Side-chain changes in a minibinder against a bacterial SnoaL-like protein

The target was a bacterial SnoaL-like domain-containing protein.

Target sequence: MDANGKTTREIVERFHDAFENHRPDALDALIGEGCILENTAPAPDGARYEGRKACLDFWKDIAAPASLAFTAEEIWAGKGRGIIRWRLSWGEGEADRVRGVNILRVRDGRIVEAFGYVKG

Starting binder sequence: GNKMYKFALDNLLYLITQNYRNRVKSAVIRAANPGGPDAITEEEAKEKIKKDTKAYVRGLKKLIKEYKESQ

Co-folded model of the target and the binder:
Amino acid sequence: MDANGKTTREIVERFHDAFENHRPDALDALIGEGCILENTAPAPDGARYEGRKACLDFWKDIAAPASLAFTAEEIWAGKGRGIIRWRLSWGEGEADRVRGVNILRVRDGRIVEAFGYVKG
Amino acid sequence: GNKMYKFALDNLLYLITQNYRNRVKSAVIRAANPGGPDAITEEEAKEKIKKDTKAYVRGLKKLIKEYKESQ
């Protein structure tokens, strides 16, 4: 349980749900002012976005398209850290999906760090 | 023009292309190593690459359509 009374798991689940349900505006309540995002792409380090606005601009674009099917394989969370194992598909077969992991830090009821990795 | 899905386009284009490249490379390596635990024949590799190429083109067409519709 974090200092705000919200569980880390609640925040991490709501973050994932915004992508799975294509609700980009749900992200506004979840992202902290000093948030840092390291994207899954490109190699080797991923694109880095710093600050609430940059992170929201990026994530809302990803959450909005209904044709991008996100699902969670597992969510683990506690003590300000979260892990989401996810799938993203754009078609029906093995050639039309990728699998990845987001590792998150939650502080004061908001996400302040998200580092993404994709199997490759 | 309208707000674009530029980050979605950039990210999907990268991921779709990287996934395709990795799958083609894997098929070739697996056919080149017939003694390996995940070996496939040359004919199996050709068929996988053919199917994956069709899927790749479908994915690109989808992205192009969504990008044009977001303009």

All structures and binding outcomes described here were predicted by computation, and none was measured in an experiment.

The starting binder served as the initial working design. In its first helix, Phe7 was changed to His. The phenyl ring had rested against target Tyr49, Asp57, Phe58 and Asp61, and the residue made a backbone hydrogen bond to Asp61. The design ranked about level with the start and was not kept. His7 retained Phe58, Asp61 and the hydrogen bond, which suggested that the contacts with Tyr49 and Asp57 added little.

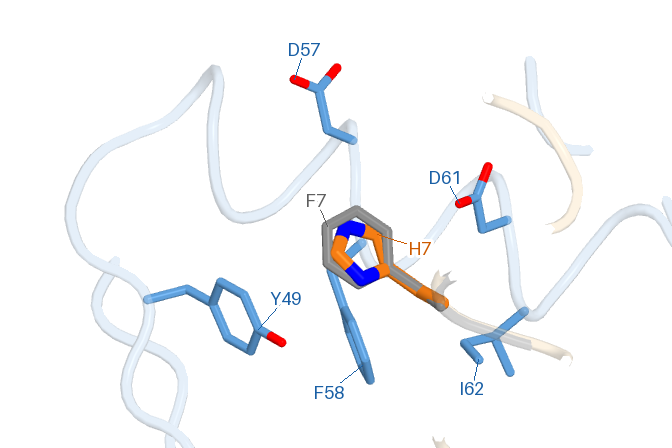
Binder Phe7 to His, with the old side chain in gray, the new one in orange, and target Tyr49, Asp57, Phe58, Asp61 and Ile62 in blue. Here and below, any dashes link polar atoms that lie close in one sampled model; the text counts only contacts that most of the models share.

Met4, a binder loop residue that only grazed target Asp61, was changed to Glu. The result was a poorer predicted binder and was set aside. It could not be placed reliably on the target, though repulsion between the new carboxylate and Asp61 was a plausible cause.

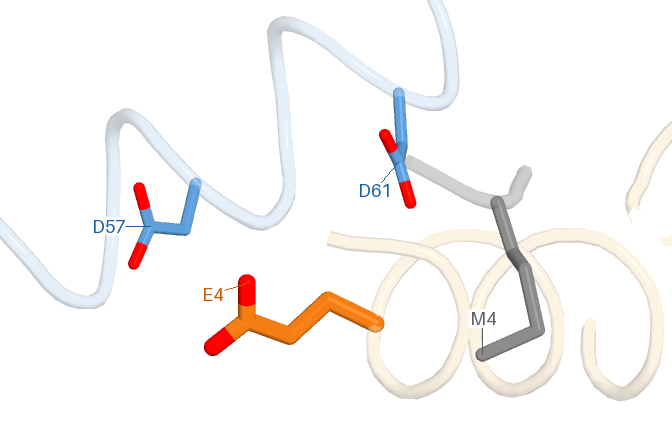
Binder Met4 to Glu, with the variant overlaid on the earlier design's pose beside target Asp57 and Asp61.

Ala8 in the binder's first helix, in light contact with target Asp61, Ile62 and Pro65, was changed to Glu. This design ranked lower, and Ala8 stayed. No dependable bound structure emerged. Glutamate may have been hard to accommodate because it brought both bulk and negative charge next to Asp61.

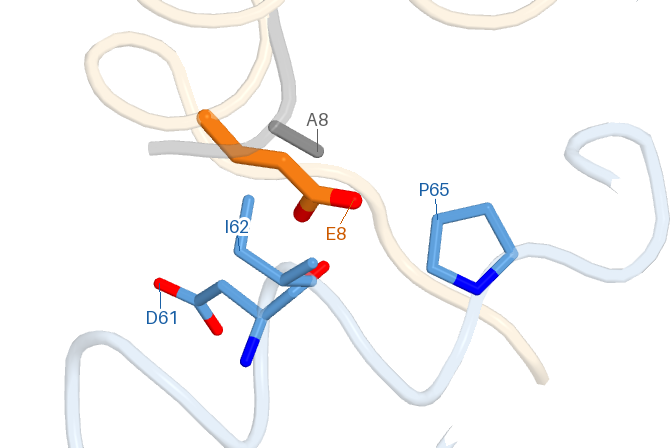
Binder Ala8 to Glu near target Asp61, Ile62 and Pro65.

The same lightly engaged Ala8 was next changed to Met. The change was expected to hurt binding and was dropped. The binder's placement was again uncertain. Since methionine is neutral, charge alone could not explain both results, and a longer side chain with no favorable partner seemed to be a liability here.

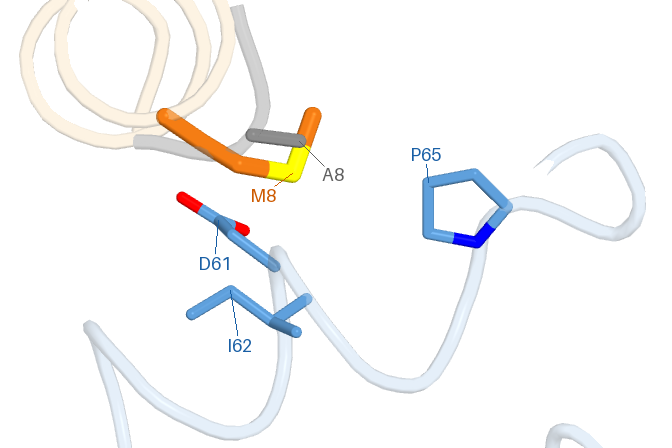
Binder Ala8 to Met near target Asp61, Ile62 and Pro65.

Farther along the first helix, binder Arg23 was changed to Lys. The arginine had lain against target Glu94 and Ala95 and formed a salt bridge with Glu94. The design ranked below the working design and was not adopted. It gave no reliable pose despite keeping the positive charge, so the reach or the broad guanidinium group of arginine probably mattered.

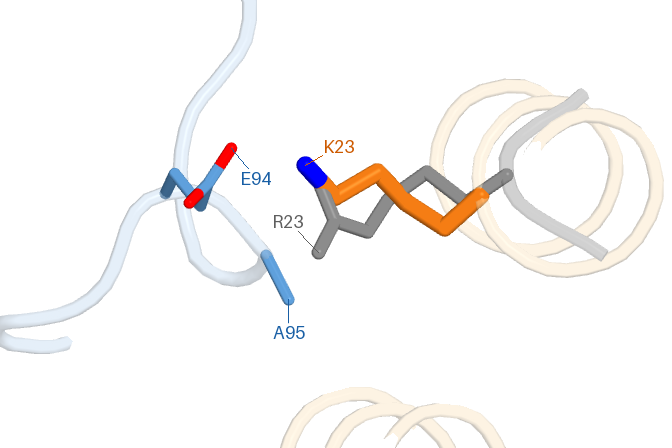
Binder Arg23 to Lys beside target Glu94 and Ala95.

Asn11 in the binder's first helix, which hydrogen-bonded to target Asn39 and rested on Ile62, was changed to Leu. The ranking was essentially unchanged, and Asn11 was retained. Leu11 only brushed target Asn39, Thr40, Ala41 and Ile62. Elsewhere, binder Leu15 and Asn19 lost their packing against target Val118 and Val98, respectively, and binder Lys62 lost its hydrogen bond to the backbone of target Trp90. The contacts did not explain why these losses cost so little.

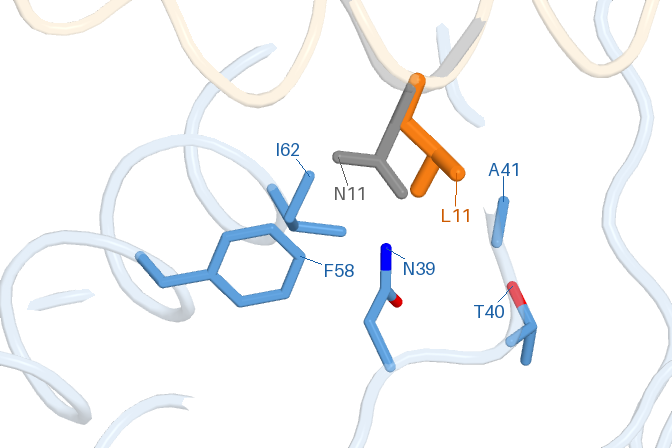
Binder Asn11 to Leu among target Asn39, Thr40, Ala41, Phe58 and Ile62.

One helical turn on, binder Leu15, which sat against target Val118, was changed to Met. This was neither a better nor a poorer predicted binder, so the leucine remained. Met15 made glancing contacts with target Thr40, Trp86, Leu88, Trp90, Val98 and Val118. The flexible chain apparently traded a close contact for loose ones of similar worth in this largely hydrophobic patch.

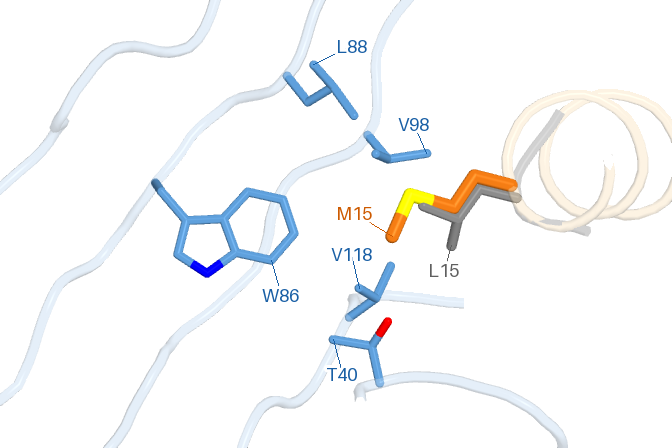
Binder Leu15 to Met among target Thr40, Trp86, Leu88, Val98 and Val118.

Binder Phe7, with its contacts to target Tyr49, Asp57, Phe58 and Asp61, was then changed to Ile. The design ranked alongside the working design and did not replace it. Like histidine, isoleucine kept the packing with Phe58 and Asp61 and the backbone hydrogen bond, implying that an aromatic ring was not required.

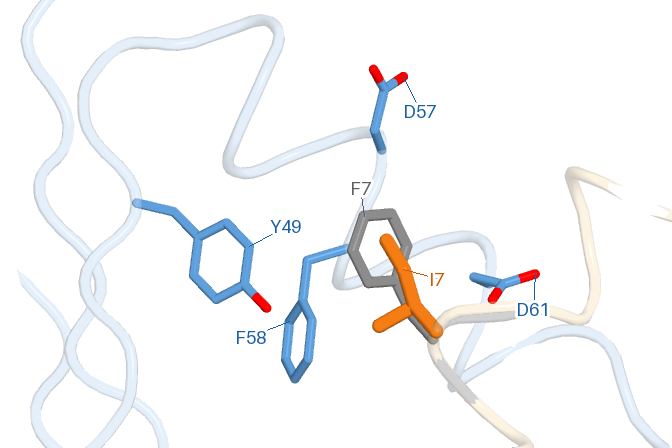
Binder Phe7 to Ile beside target Tyr49, Asp57, Phe58 and Asp61.

Asn19 in the binder's first helix was changed to Met. It had hydrogen-bonded to the backbone of target Ala95 and leaned on Val98. Predicted binding was poorer, and the change was discarded. No trustworthy complex was obtained, but methionine lacks the amide of asparagine, making loss of that hydrogen bond a likely reason.

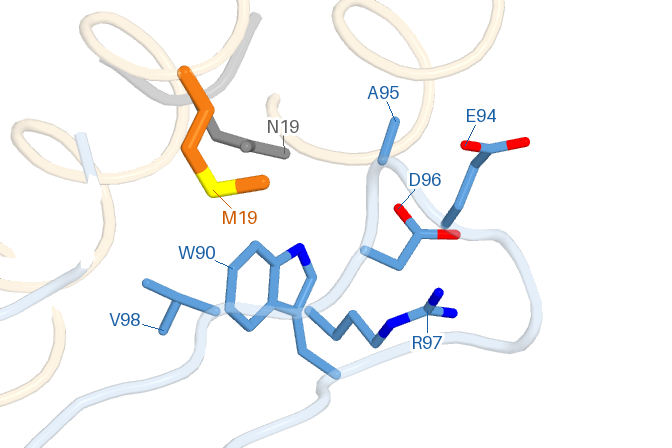
Binder Asn19 to Met near target Trp90 and the stretch from Glu94 to Val98.

In the binder's second helix, Arg58, which just reached target Asp96, was changed to Tyr. The design ranked lower and was left behind. Its binding mode was unresolved. Even a marginal contact can carry electrostatic attraction, and a neutral ring may have forfeited that pull toward Asp96.

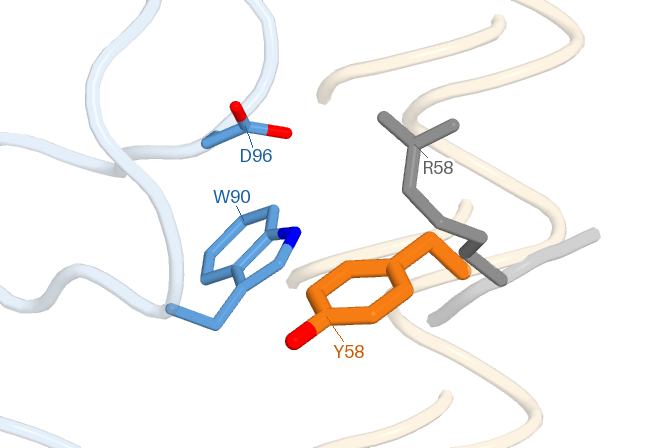
Binder Arg58 to Tyr near target Trp90 and Asp96.

Binder Arg23, the salt-bridge partner of target Glu94 and a neighbor of Ala95, was changed to Glu. This reversal of charge was expected to hurt, and the arginine stayed. There was no convincing pose to inspect, although an acid facing Glu94 would presumably have turned attraction into repulsion.

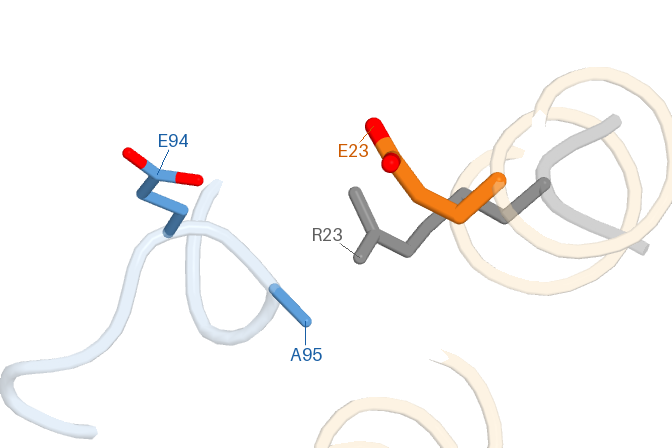
Binder Arg23 to Glu beside target Glu94 and Ala95.

Glu66 in the binder's second helix, hydrogen-bonded to target Ser67, was changed to Gln. The change made no clear difference to the ranking and was not carried forward. Gln66 also bonded to Ser67, so the contact appeared to need a polar group but not a charge.

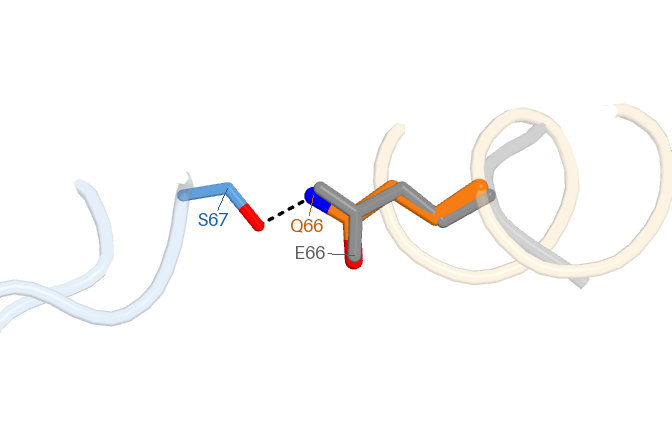
Binder Glu66 to Gln beside target Ser67.

Binder Ala8, at the fringe of target Asp61, Ile62 and Pro65, was changed to Arg. The design ranked about the same, and alanine was kept. Arg8 lay against Asp61 and formed both a salt bridge and a backbone hydrogen bond with it. Binder Tyr5, Phe7 and Leu12 gained packing with target Lys60, Pro65 and Ile62, respectively. However, Phe7 lost target Phe58 and its backbone bond to Asp61, and binder Asn11 lost its bond to target Asn39. Pairing with Asp61, unavailable to Glu or Met, may have just offset the cost of a long side chain.

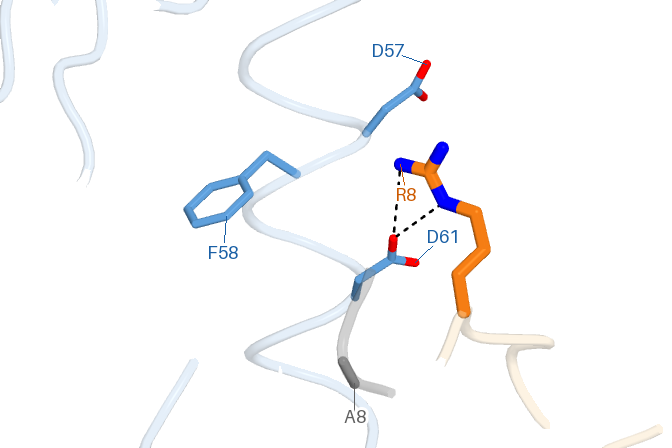
Binder Ala8 to Arg, with the old binder overlaid on the new pose beside target Asp57, Phe58 and Asp61.

Binder Arg23, which contacted target Glu94 and Ala95, was changed to Trp. A poorer predicted binder resulted, and it was not kept. Its position on the target was uncertain. With lysine, glutamate and tryptophan all ranking lower, the site seemed to favor arginine's combination of shape and charge.

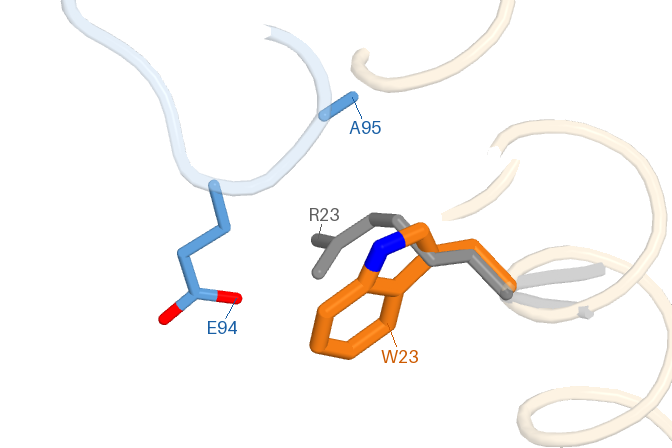
Binder Arg23 to Trp beside target Glu94 and Ala95.

Tyr5, in the loop leading into the binder's first helix, was changed to Gly. It had made only faint contact with target Asp61. The design ranked far higher and became the working design. Gly5 formed a backbone hydrogen bond to Asp61, and binder Asn19 gained packing against target Trp90. Removing a bulky ring that did little at the interface, and freeing the backbone, may have let the helix settle more closely.

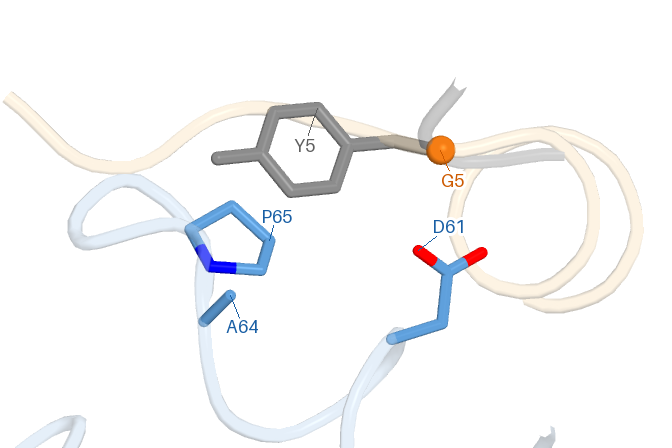
Binder Tyr5 to Gly near target Asp61, Ala64 and Pro65.

With Gly5 in place, binder Phe7 was changed to Leu. The ring had still touched target Tyr49, Asp57, Phe58 and Asp61. The change was expected to help binding and was carried forward. Leu7 gave up Tyr49 but held the other contacts and the backbone bond to Asp61. Binder Ala8 now packed against target Asp61, and binder Asn11 against target Phe58, while Gly5 lost its hydrogen bond and binder Leu12 drew away from target Trp90. Leucine's shape probably seated this end of the helix better, although His and Ile had been tried only alongside Tyr5 and were not strictly comparable.

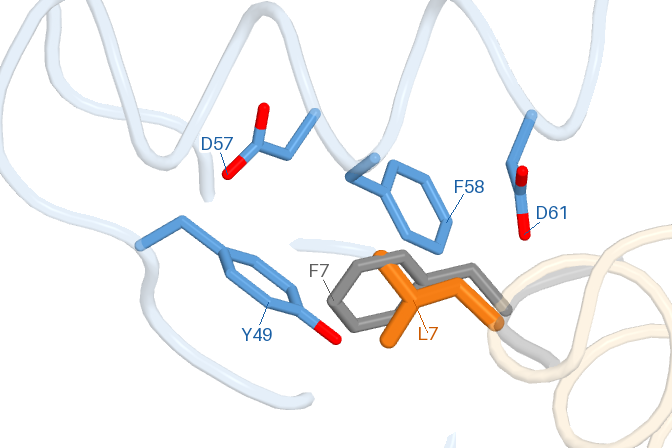
Binder Phe7 to Leu beside target Tyr49, Asp57, Phe58 and Asp61.

Leu12 in the binder's first helix, which rested on target Leu68, was changed to Met. This gave a better predicted binder, which became the working design. Met12 kept Leu68 and also reached target Leu88 and Trp90. Its longer, unbranched chain likely filled this hydrophobic patch more completely.

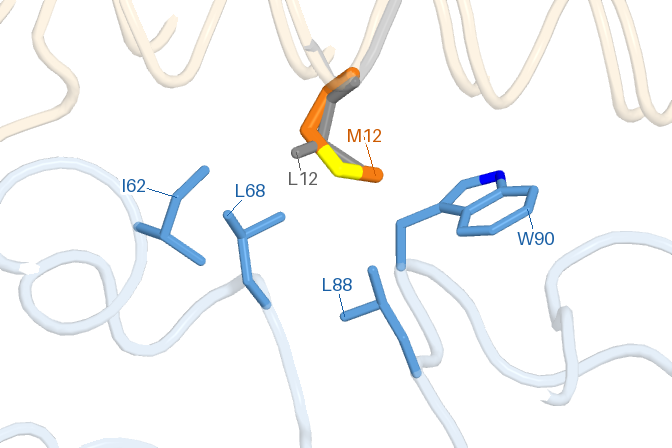
Binder Leu12 to Met among target Ile62, Leu68, Leu88 and Trp90.

The best design overall combined Tyr5 to Gly, Phe7 to Leu and Leu12 to Met. It ranked far higher than the start, and its interface was predicted with confidence.

Final binder sequence: GNKMGKLALDNMLYLITQNYRNRVKSAVIRAANPGGPDAITEEEAKEKIKKDTKAYVRGLKKLIKEYKESQ

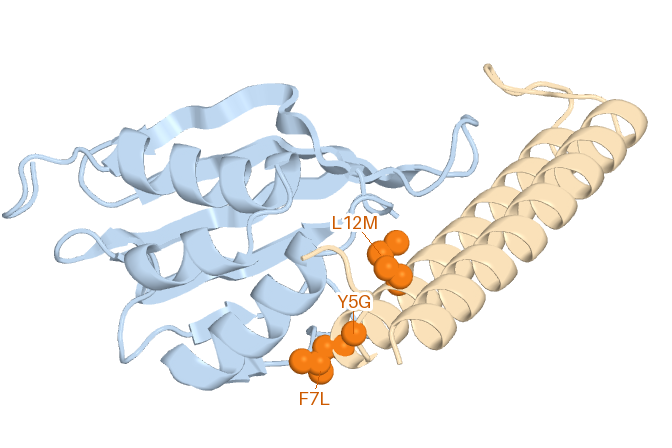
The final complex, with the target in pale blue, the binder in pale orange and the side chains that differ from the start as orange spheres.

Against this target, the predictions favored an interface carried mainly by the binder's first helix. In the final model, binder Lys6, Leu7 and Ala8 made backbone hydrogen bonds to target Asp61. The preferred residues around this site were modest in size: glycine at binder position 5, leucine at 7 against target Phe58, and alanine at 8. A long, flexible hydrophobic side chain at position 12 suited target Leu68, Leu88 and Trp90. Farther along, the predictions favored Asn19, whose amide bonded to the backbone of target Ala95, and Arg23, although in the final model this arginine packed only against Ala95 and lacked its earlier salt bridge.

Binder Tyr14, Ile16 and Asn22, with Lys62 on the second helix, also contacted the target but were never varied. Positions 11, 15 and 66 tolerated Leu, Met and Gln, respectively, without gain. The predictions argued against acids at binder positions 4 and 8 near target Asp61, a bulky tyrosine at 5, methionine at 8 or 19, and each replacement tried for Arg23 or Arg58.